Design review of a nanobody against a Flavobacteriaceae STAS domain protein

Target, a STAS domain-containing protein from Flavobacteriaceae: MALQISECRGVFSVHGSLHSGNAAILRQHLSAYFVPQKPIILNLGRVKSIDRQASLVLSQLHAFALRKNILLSIIGKENQEILPVMQASKTSYILSNDHF

Starting nanobody, numbered sequentially along its chain: AVQLQASGGGFVQPGGSLRLSCAASGFTVSTAVVGWFRQAPGKEREFVSAIGVRVRRTYYADSVKGRFTISRDNSKNTVYLQMNSLRAEDTATYYCAALRLISSSGGSSTFEFYWGQGTQVTVSS

The predicted pose of the binder on its target:
């Protein structure tokens, strides 16, 4: 399945599978929207799968956002397709507990 | 139809240079994030470099930083990868890929990732 990203008002919802290649492109895409004080949400709730390297790329993006004082929230903790991989790679800490 | 045509691969001796081209059709390359990837036999496809939309922000894998340069020529709708100081470990099939806008409606935008066809780079004495 091709990776797709839907964006509306700063919420980026990812569909498909994340791997090291397209995660690097996702990182580049999102970084263009980083503006101080403007909230950005990366929604992984619809992601079908993630590999270890992609989870590390996401952790690097999370760290980059913190260093640049960007309001980035990554959600999808309830997504059973990604949580075990992110726990195994010790990156699940980047997933926010916020949900509504 | 959307297509990404990678070209410029070939045989080159260690220390040599090659320039790869990724020509886009069916969309405007300046509106997409475009990247280069490579895959050696028996290995996973890996990220090489990417160029962004708005500010032409560039990224490089550590293994190629300082040796490879990504650039974009909007008049030719093409992204280039200049590869200098080539080494045997750079031998791979090189692919370009793009994340492009495919729809914009009701305050919502959808982007889709596309792979191009590969071009072979072989570095050997």
């Amino acid at each position: 399945m091709a990776l797709q990203i839907s964006e509306c008002r700063g919420v980026f919802s990812v569909h498909g599978s994340l791997h090291s290649g397209n995660a690097a492109i996702l990182r580049q895409h999102l970084s263009a929207y980083f503006v101080p004080q403007k909230p950005i949400i990366l929604n992984l709730g619809r992601v079908k799968s993630i590999d270890r390297q992609a989870s590390l790329v996401l952790s690097q993006l999370h760290a980059f956002a913190l260093r640049k004082n960007i309001l980035l929230s990554i959600i999808g903790k309830e997504n059973q397709e990604i949580l075990p991989v992110m726990q195994a790679s010790k990156t699940s800490y980047i997933l926010s507990n916020d949900h509504f | 139809a959307v297509q990404l045509q990678a070209s410029g691969g070939g045989f080159v001796q260690p220390g040599g240079s090659l320039r790869l081209s990724c020509a886009a059709s069916g969309f405007t390359v300046s509106t997409a994030v475009v990247g280069w990837f490579r895959q050696a036999p028996g290995k996973e496809r890996e990220f090489v470099s990417a160029i962004g939309v708005r500010v032409r922000r560039t990224y490089y894998a550590d293994s190629v930083k300082g040796r490879f340069t990504i650039s974009r020529d909007n008049s030719k709708n093409t992204v280039y990868l200049q590869m200098n100081s080539l080494r045997a470990e750079d031998t791979a099939t090189y692919y370009c890929a793009a994340l492009r806008l495919i729809s914009s409606s009701g305050g919502s935008s959808t982007f889709e990732f596309y792979w191009g066809q590969g071009t072979q780079v072989t570095v050997s004495s």

The site has two parts. The target's N-terminal stretch, Leu3 to Glu7, pairs backbone to backbone with the nanobody's CDR3. Beside it, the target's helical surface, Gly21 to Ala32, meets side chains from all three CDRs and the framework. All structures and outcomes here come from computed predictions of the interface, not from measurements. Each mutant is made from the baseline, the best design so far, and compared with it.

The first mutant changes Ala50 to Glu in CDR2, where alanine grazes target Ile25 and Gln28. It loses heavily on predicted affinity. No reliable bound structure emerges, possibly because a long, charged side chain fits poorly beside the hydrophobic Ile25.

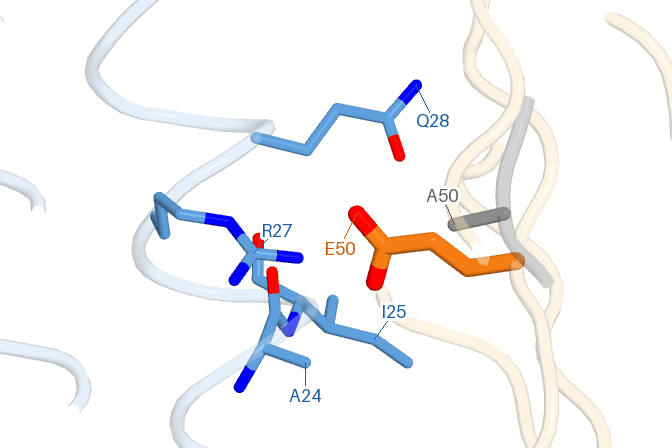
Ala50 to Glu near target Ile25 and Gln28, with the old side chain gray, the new one orange and target residues blue. These views use one predicted model apiece and draw its polar contacts as dashes; the text goes by what most predictions agree on, which may be fewer bonds.

Phe111 to Gly alters a CDR3 residue that pairs with the backbone of target Ile5 and rests against His29. Modelled binding is severely impaired, and the complex is uncertain. Glycine removes the side chain and probably makes the paired strand too flexible.

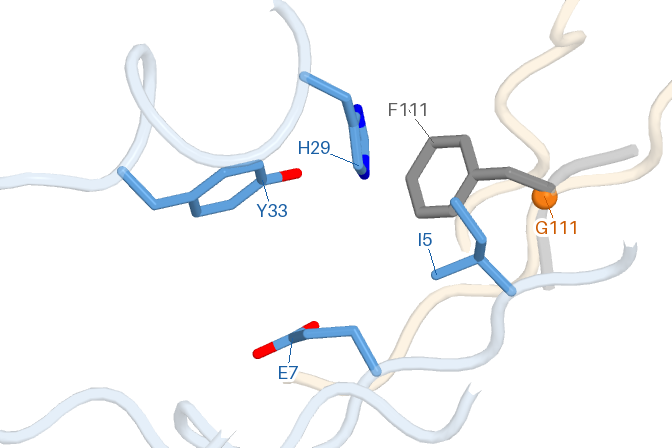
Phe111 to Gly near target Ile5 and His29.

Tyr59 to Asn replaces a CDR2 ring lying against target Gln28. This is predicted to improve binding, and Asn59 enters the baseline. It hydrogen bonds to Gln28, suggesting that the glutamine is better served here by another amide than by an aromatic surface.

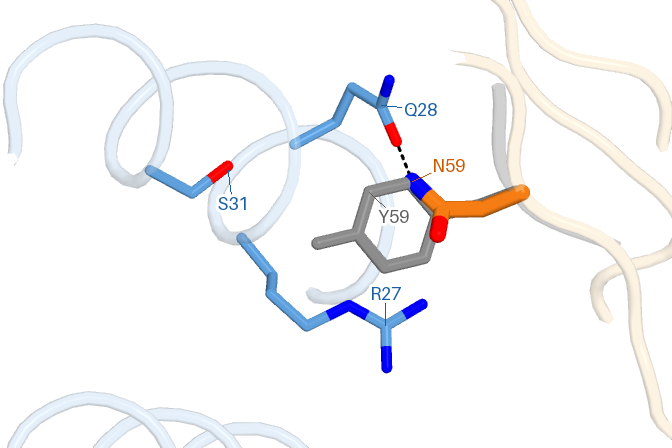
Tyr59 to Asn near target Gln28.

Arg54 to Leu in CDR2 comes with Leu99 to Val in CDR3. The arginine skims target Ala32, while the leucine contacts target Ile5, Ile25 and His29. The mutant loses badly on predicted affinity and cannot be placed with confidence. Valine may be too short to bridge strand and helix, though neither replacement is tested alone.

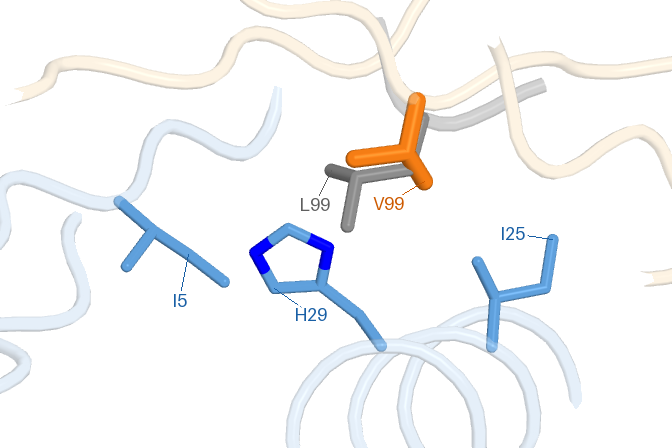
Leu99 to Val near target Ile5, Ile25 and His29.

Val33 to Phe in CDR1 is paired with Phe113 to His in CDR3. Val33 sits against target Ile25, Gln28 and His29; Phe113 pairs with the backbone of target Leu3 and covers Leu3, Asn22 and Ile25. Computed binding is greatly impaired, with no dependable structure. Crowding at binder position 33 is plausible, but the two effects cannot be separated.

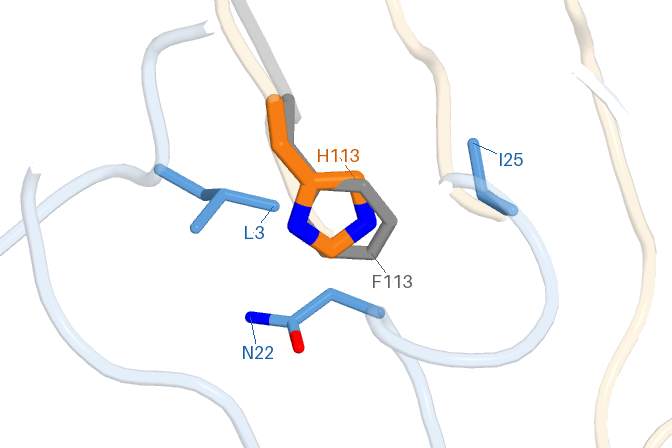
Phe113 to His near target Leu3, Asn22 and Ile25.

Ser109 to Arg changes a CDR3 residue whose backbone pairs with target Glu7. It appears to have little effect on predicted binding and is not kept. Arginine preserves the pairing, forms a salt bridge with Glu7 and reaches target Tyr33. Binder Ser108 and Thr110 lose their hydrogen bonds to the target, which may cancel the gain.

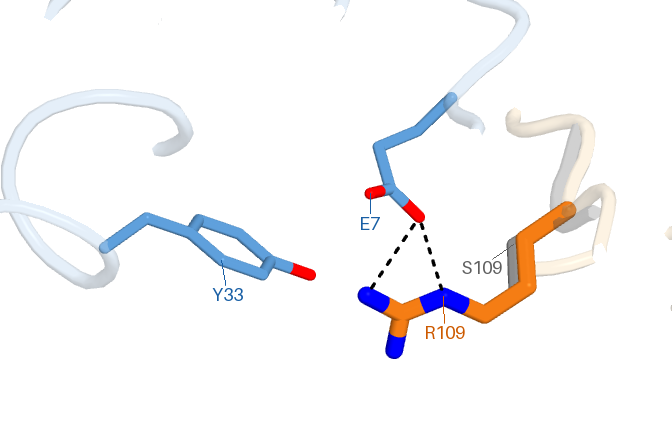
Ser109 to Arg near target Glu7 and Tyr33.

Ala50 to Pro and Gly52 to Gln both lie in CDR2, where the alanine now rests on target Gln28 and the glycine just reaches it. Against the baseline, the mutant loses on predicted affinity. Pro50 keeps its contact, Gln52 only brushes the helix, and binder Val55 meets target Ala32. The hydrogen bond from Asn59 to target Gln28 disappears, a possible cause of the loss.

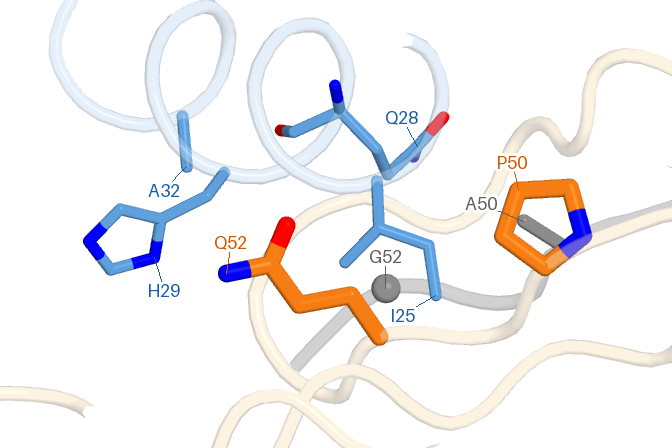
Ala50 to Pro and Gly52 to Gln near target Gln28 and Ala32.

Val33 to Tyr and Val34 to Ile enlarge two CDR1 residues, the first seated on the target helix and the second at the fringe of target Ile25. Modelled binding is severely impaired, leaving no trustworthy complex. A second aromatic at binder position 33 again suggests crowding, although Ile34 may contribute.

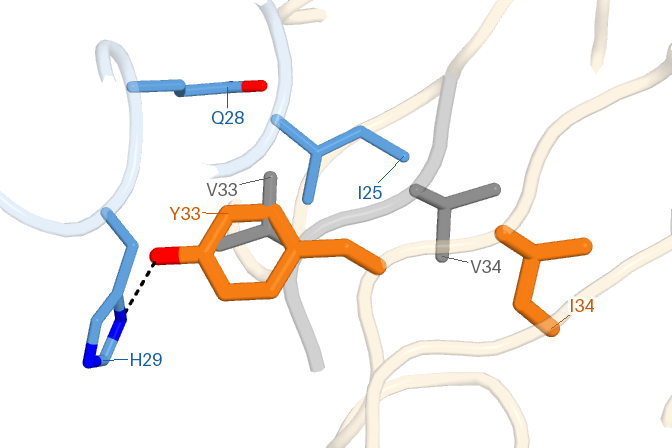
Val33 to Tyr and Val34 to Ile near target Ile25, Gln28 and His29.

Ser109 to Arg returns with Phe111 to Tyr, at the positions paired with target Glu7 and Ile5. The combination is predicted to leave binding about the same, so the baseline stands. Arg109 makes its salt bridge, and Tyr111 keeps the phenylalanine's contacts while hydrogen bonding to target Tyr33. Binder Ser108 loses its bond to Glu7, and the new polar contacts may do little more than replace bonds to water.

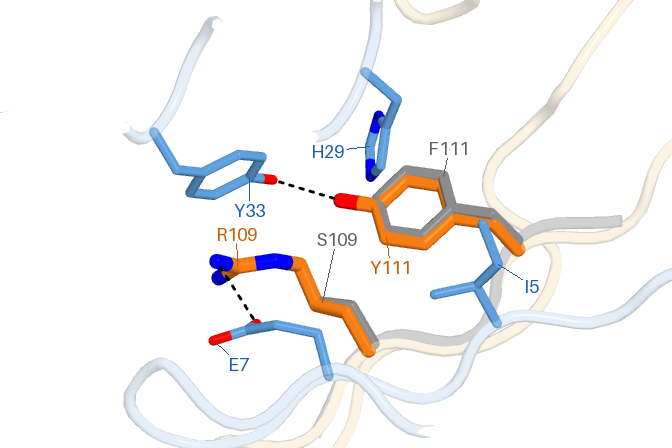
Ser109 to Arg and Phe111 to Tyr near target Glu7, His29 and Tyr33.

Arg57 to Lys changes a CDR2 residue that hydrogen bonds through its backbone to target Gln28. The mutant ties on predicted affinity and is set aside. Lysine retains both that bond and the positive charge, which likely explains the tie.

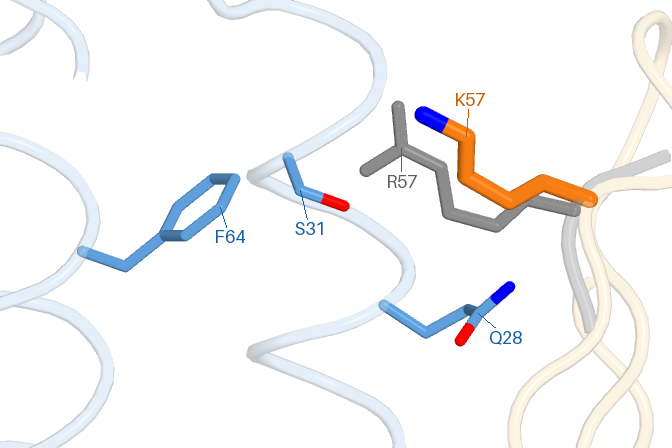
Arg57 to Lys near target Gln28 and Ser31.

Gly35 to Leu in CDR1 accompanies Glu112 to Met in CDR3. The glycine scarcely meets target Ile25; the glutamate contacts target Ala2 and Gln4 and hydrogen bonds to the latter. Computed binding is greatly impaired. Leu35 presses on Ile25, Met112 retains only packing against Gln4, and binder Val33 loses target His29. Added bulk, the missing hydrogen bond or both could be responsible.

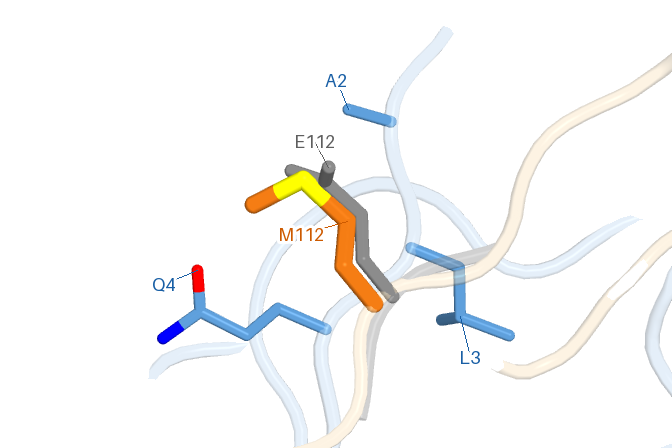
Glu112 to Met near target Ala2 and Gln4.

Phe111 to Asp revisits the residue beside target Ile5 and His29. It is predicted to impair binding sharply, and no reliable arrangement is found. Partly burying a negative charge along the paired strands may be too costly.

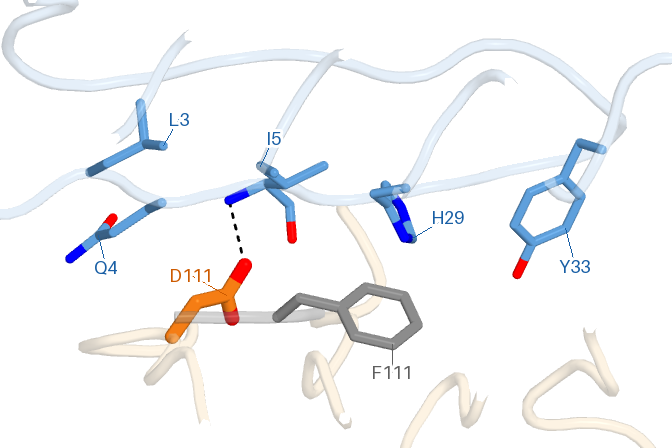
Phe111 to Asp near target Ile5 and His29.

Arg100 to Tyr and Ser109 to Thr are both in CDR3. The arginine has no lasting target contact, and the serine pairs with target Glu7. The mutant wins on predicted affinity, and both replacements join the baseline. Tyr100 also lacks a steady contact and Thr109 keeps the same pairing, so their contacts do not explain the gain. Threonine's preference for strands might help, as might the loss of a close approach between the like charges of binder Glu44 and target Asp51, though that also occurs in mutants that do not improve.

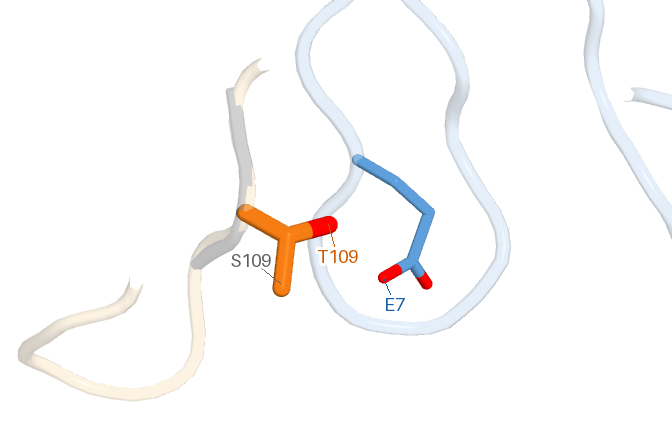
Ser109 to Thr near target Glu7.

Phe111 to Leu exchanges the ring on target His29 for a smaller aliphatic group. Modelled binding is essentially unchanged, and Phe111 stays. Leucine keeps the His29 contact and the pairing with target Ile5, so aromaticity seems unnecessary.

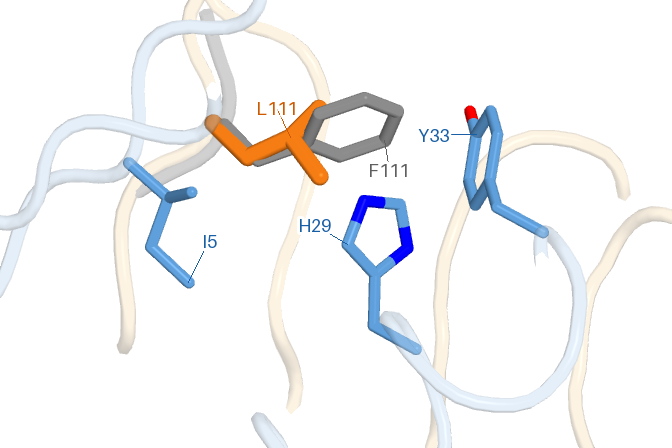
Phe111 to Leu near target Ile5 and His29.

Val33 to Pro alters the CDR1 contact with target Ile25, Gln28 and His29. It is expected to impair binding severely. Proline still meets Ile25 and His29 but loses Gln28; its constrained backbone and missing amide hydrogen may distort CDR1.

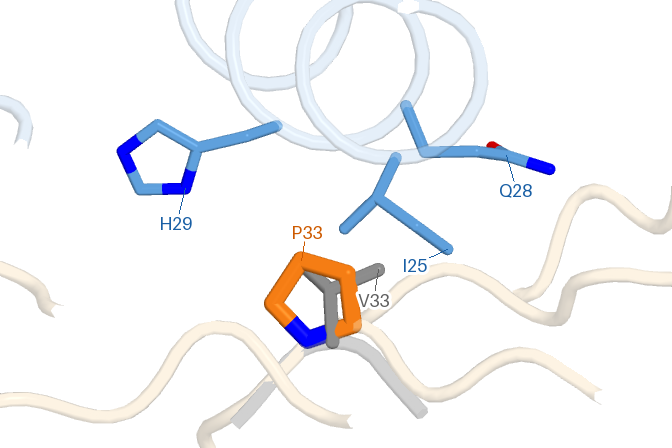
Val33 to Pro near target Ile25, Gln28 and His29.

Ala50 to Val, beside target Gln28, is combined with Phe113 to Asp, over target Leu3, Asn22 and Ile25. The mutant ties on predicted affinity and is not adopted. Val50 still contacts Gln28. Asp113 loses Ile25 but keeps the strand pairing and adds hydrogen bonds to Asn22 and the Leu3 backbone. These, with new contacts from binder Arg57, Thr110 and Trp115, may compensate for the ring.

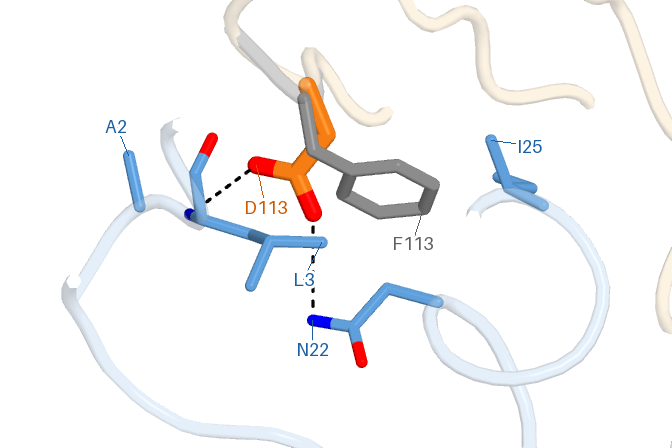
Phe113 to Asp near target Leu3, Asn22 and Ile25.

Thr110 to Ile replaces a CDR3 residue that touches target Gln4 and hydrogen bonds to Ser6. Computed binding is about the same, and threonine stays. Isoleucine leans on Ser6 instead, and binder Ser108 loses its bond to target Glu7, suggesting that neither hydrogen bond is essential.

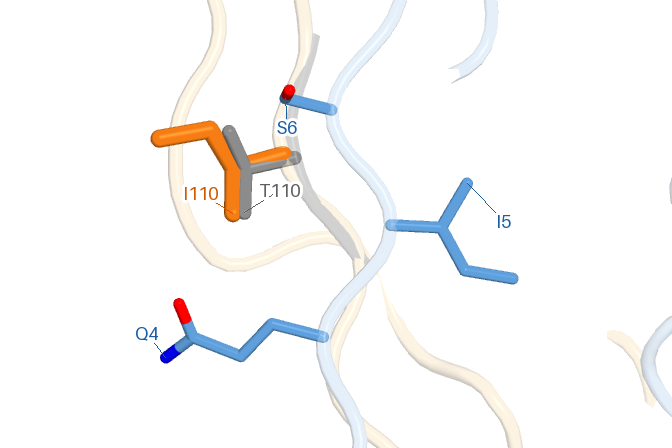
Thr110 to Ile near target Gln4 and Ser6.

Gly52 to Val adds a side chain where CDR2 only grazes target Gln28. It is predicted to improve binding, and the mutant becomes the baseline. Valine settles against target Gln28 and Ala32, probably filling unused space. Binder Val33, Ala50 and Arg57 give up contacts with Gln28, while Phe37 gains target Ala24 and Arg57 bonds to the backbone of target Ser31.

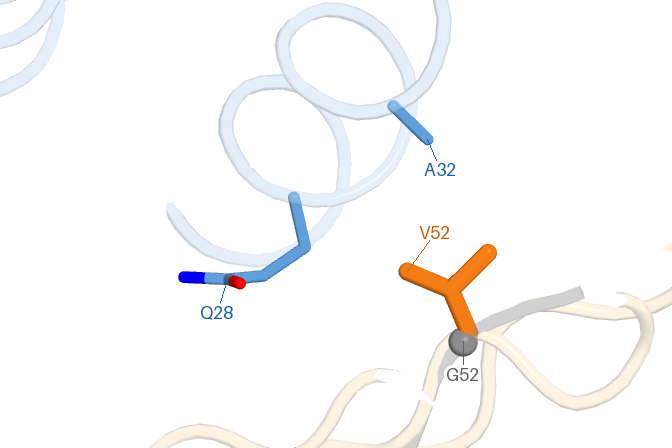
Gly52 to Val near target Gln28 and Ala32.

Phe111 to Asn puts a neutral amide at the position contacting target Ile5 and His29. The mutant ties on predicted affinity, leaving the baseline in place. Asparagine loses His29 but holds the Ile5 pairing, which suggests that the backbone bond matters more than the packing.

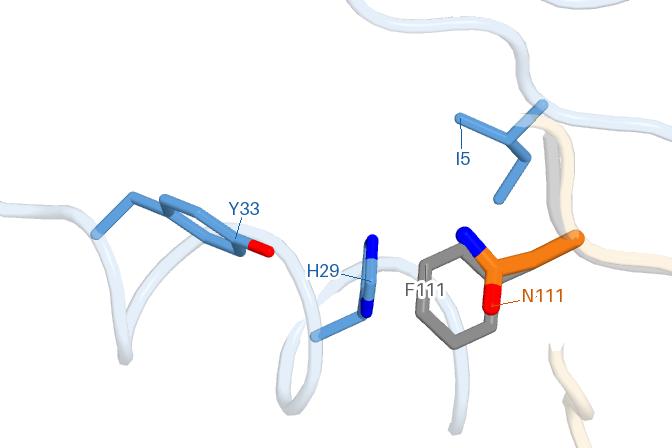
Phe111 to Asn near target Ile5 and His29.

The best design carries Gly52 to Val, Tyr59 to Asn, Arg100 to Tyr and Ser109 to Thr. Its interface is modelled with confidence, and its predicted binding is far better than that of the starting nanobody.

Final sequence: AVQLQASGGGFVQPGGSLRLSCAASGFTVSTAVVGWFRQAPGKEREFVSAIVVRVRRTNYADSVKGRFTISRDNSKNTVYLQMNSLRAEDTATYYCAALYLISSSGGSTTFEFYWGQGTQVTVSS

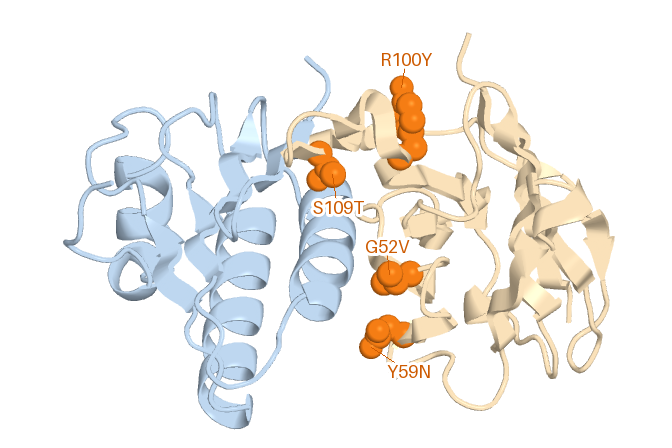
The final complex, with the target pale blue, the binder pale orange and side chains that differ from the start as orange spheres.

The predictions favor a binder whose CDR3 positions 109, 111 and 113 pair with the backbone of target Glu7, Ile5 and Leu3. Side chains there have some latitude. Position 111 accepts Phe, Leu, Asn and, in a double mutant, Tyr, but not Gly or Asp. Position 113 takes Phe or, alongside Val50, a hydrogen-bonding Asp. Thr109 and Tyr100 are favored as a pair, whereas a salt bridge to target Glu7 brings no net gain.

Against the target helix, the predictions favor compact hydrophobic residues at binder positions 33 and 52 and an Asn59 amide facing target Gln28, with framework Phe37 and Phe47 covering the region around target Ala24. Glu at 50 and Pro at 33 are best avoided. Evidence from double mutants, which is less certain, also argues against aromatics at 33 and for retaining Gly35, Leu99 and Glu112.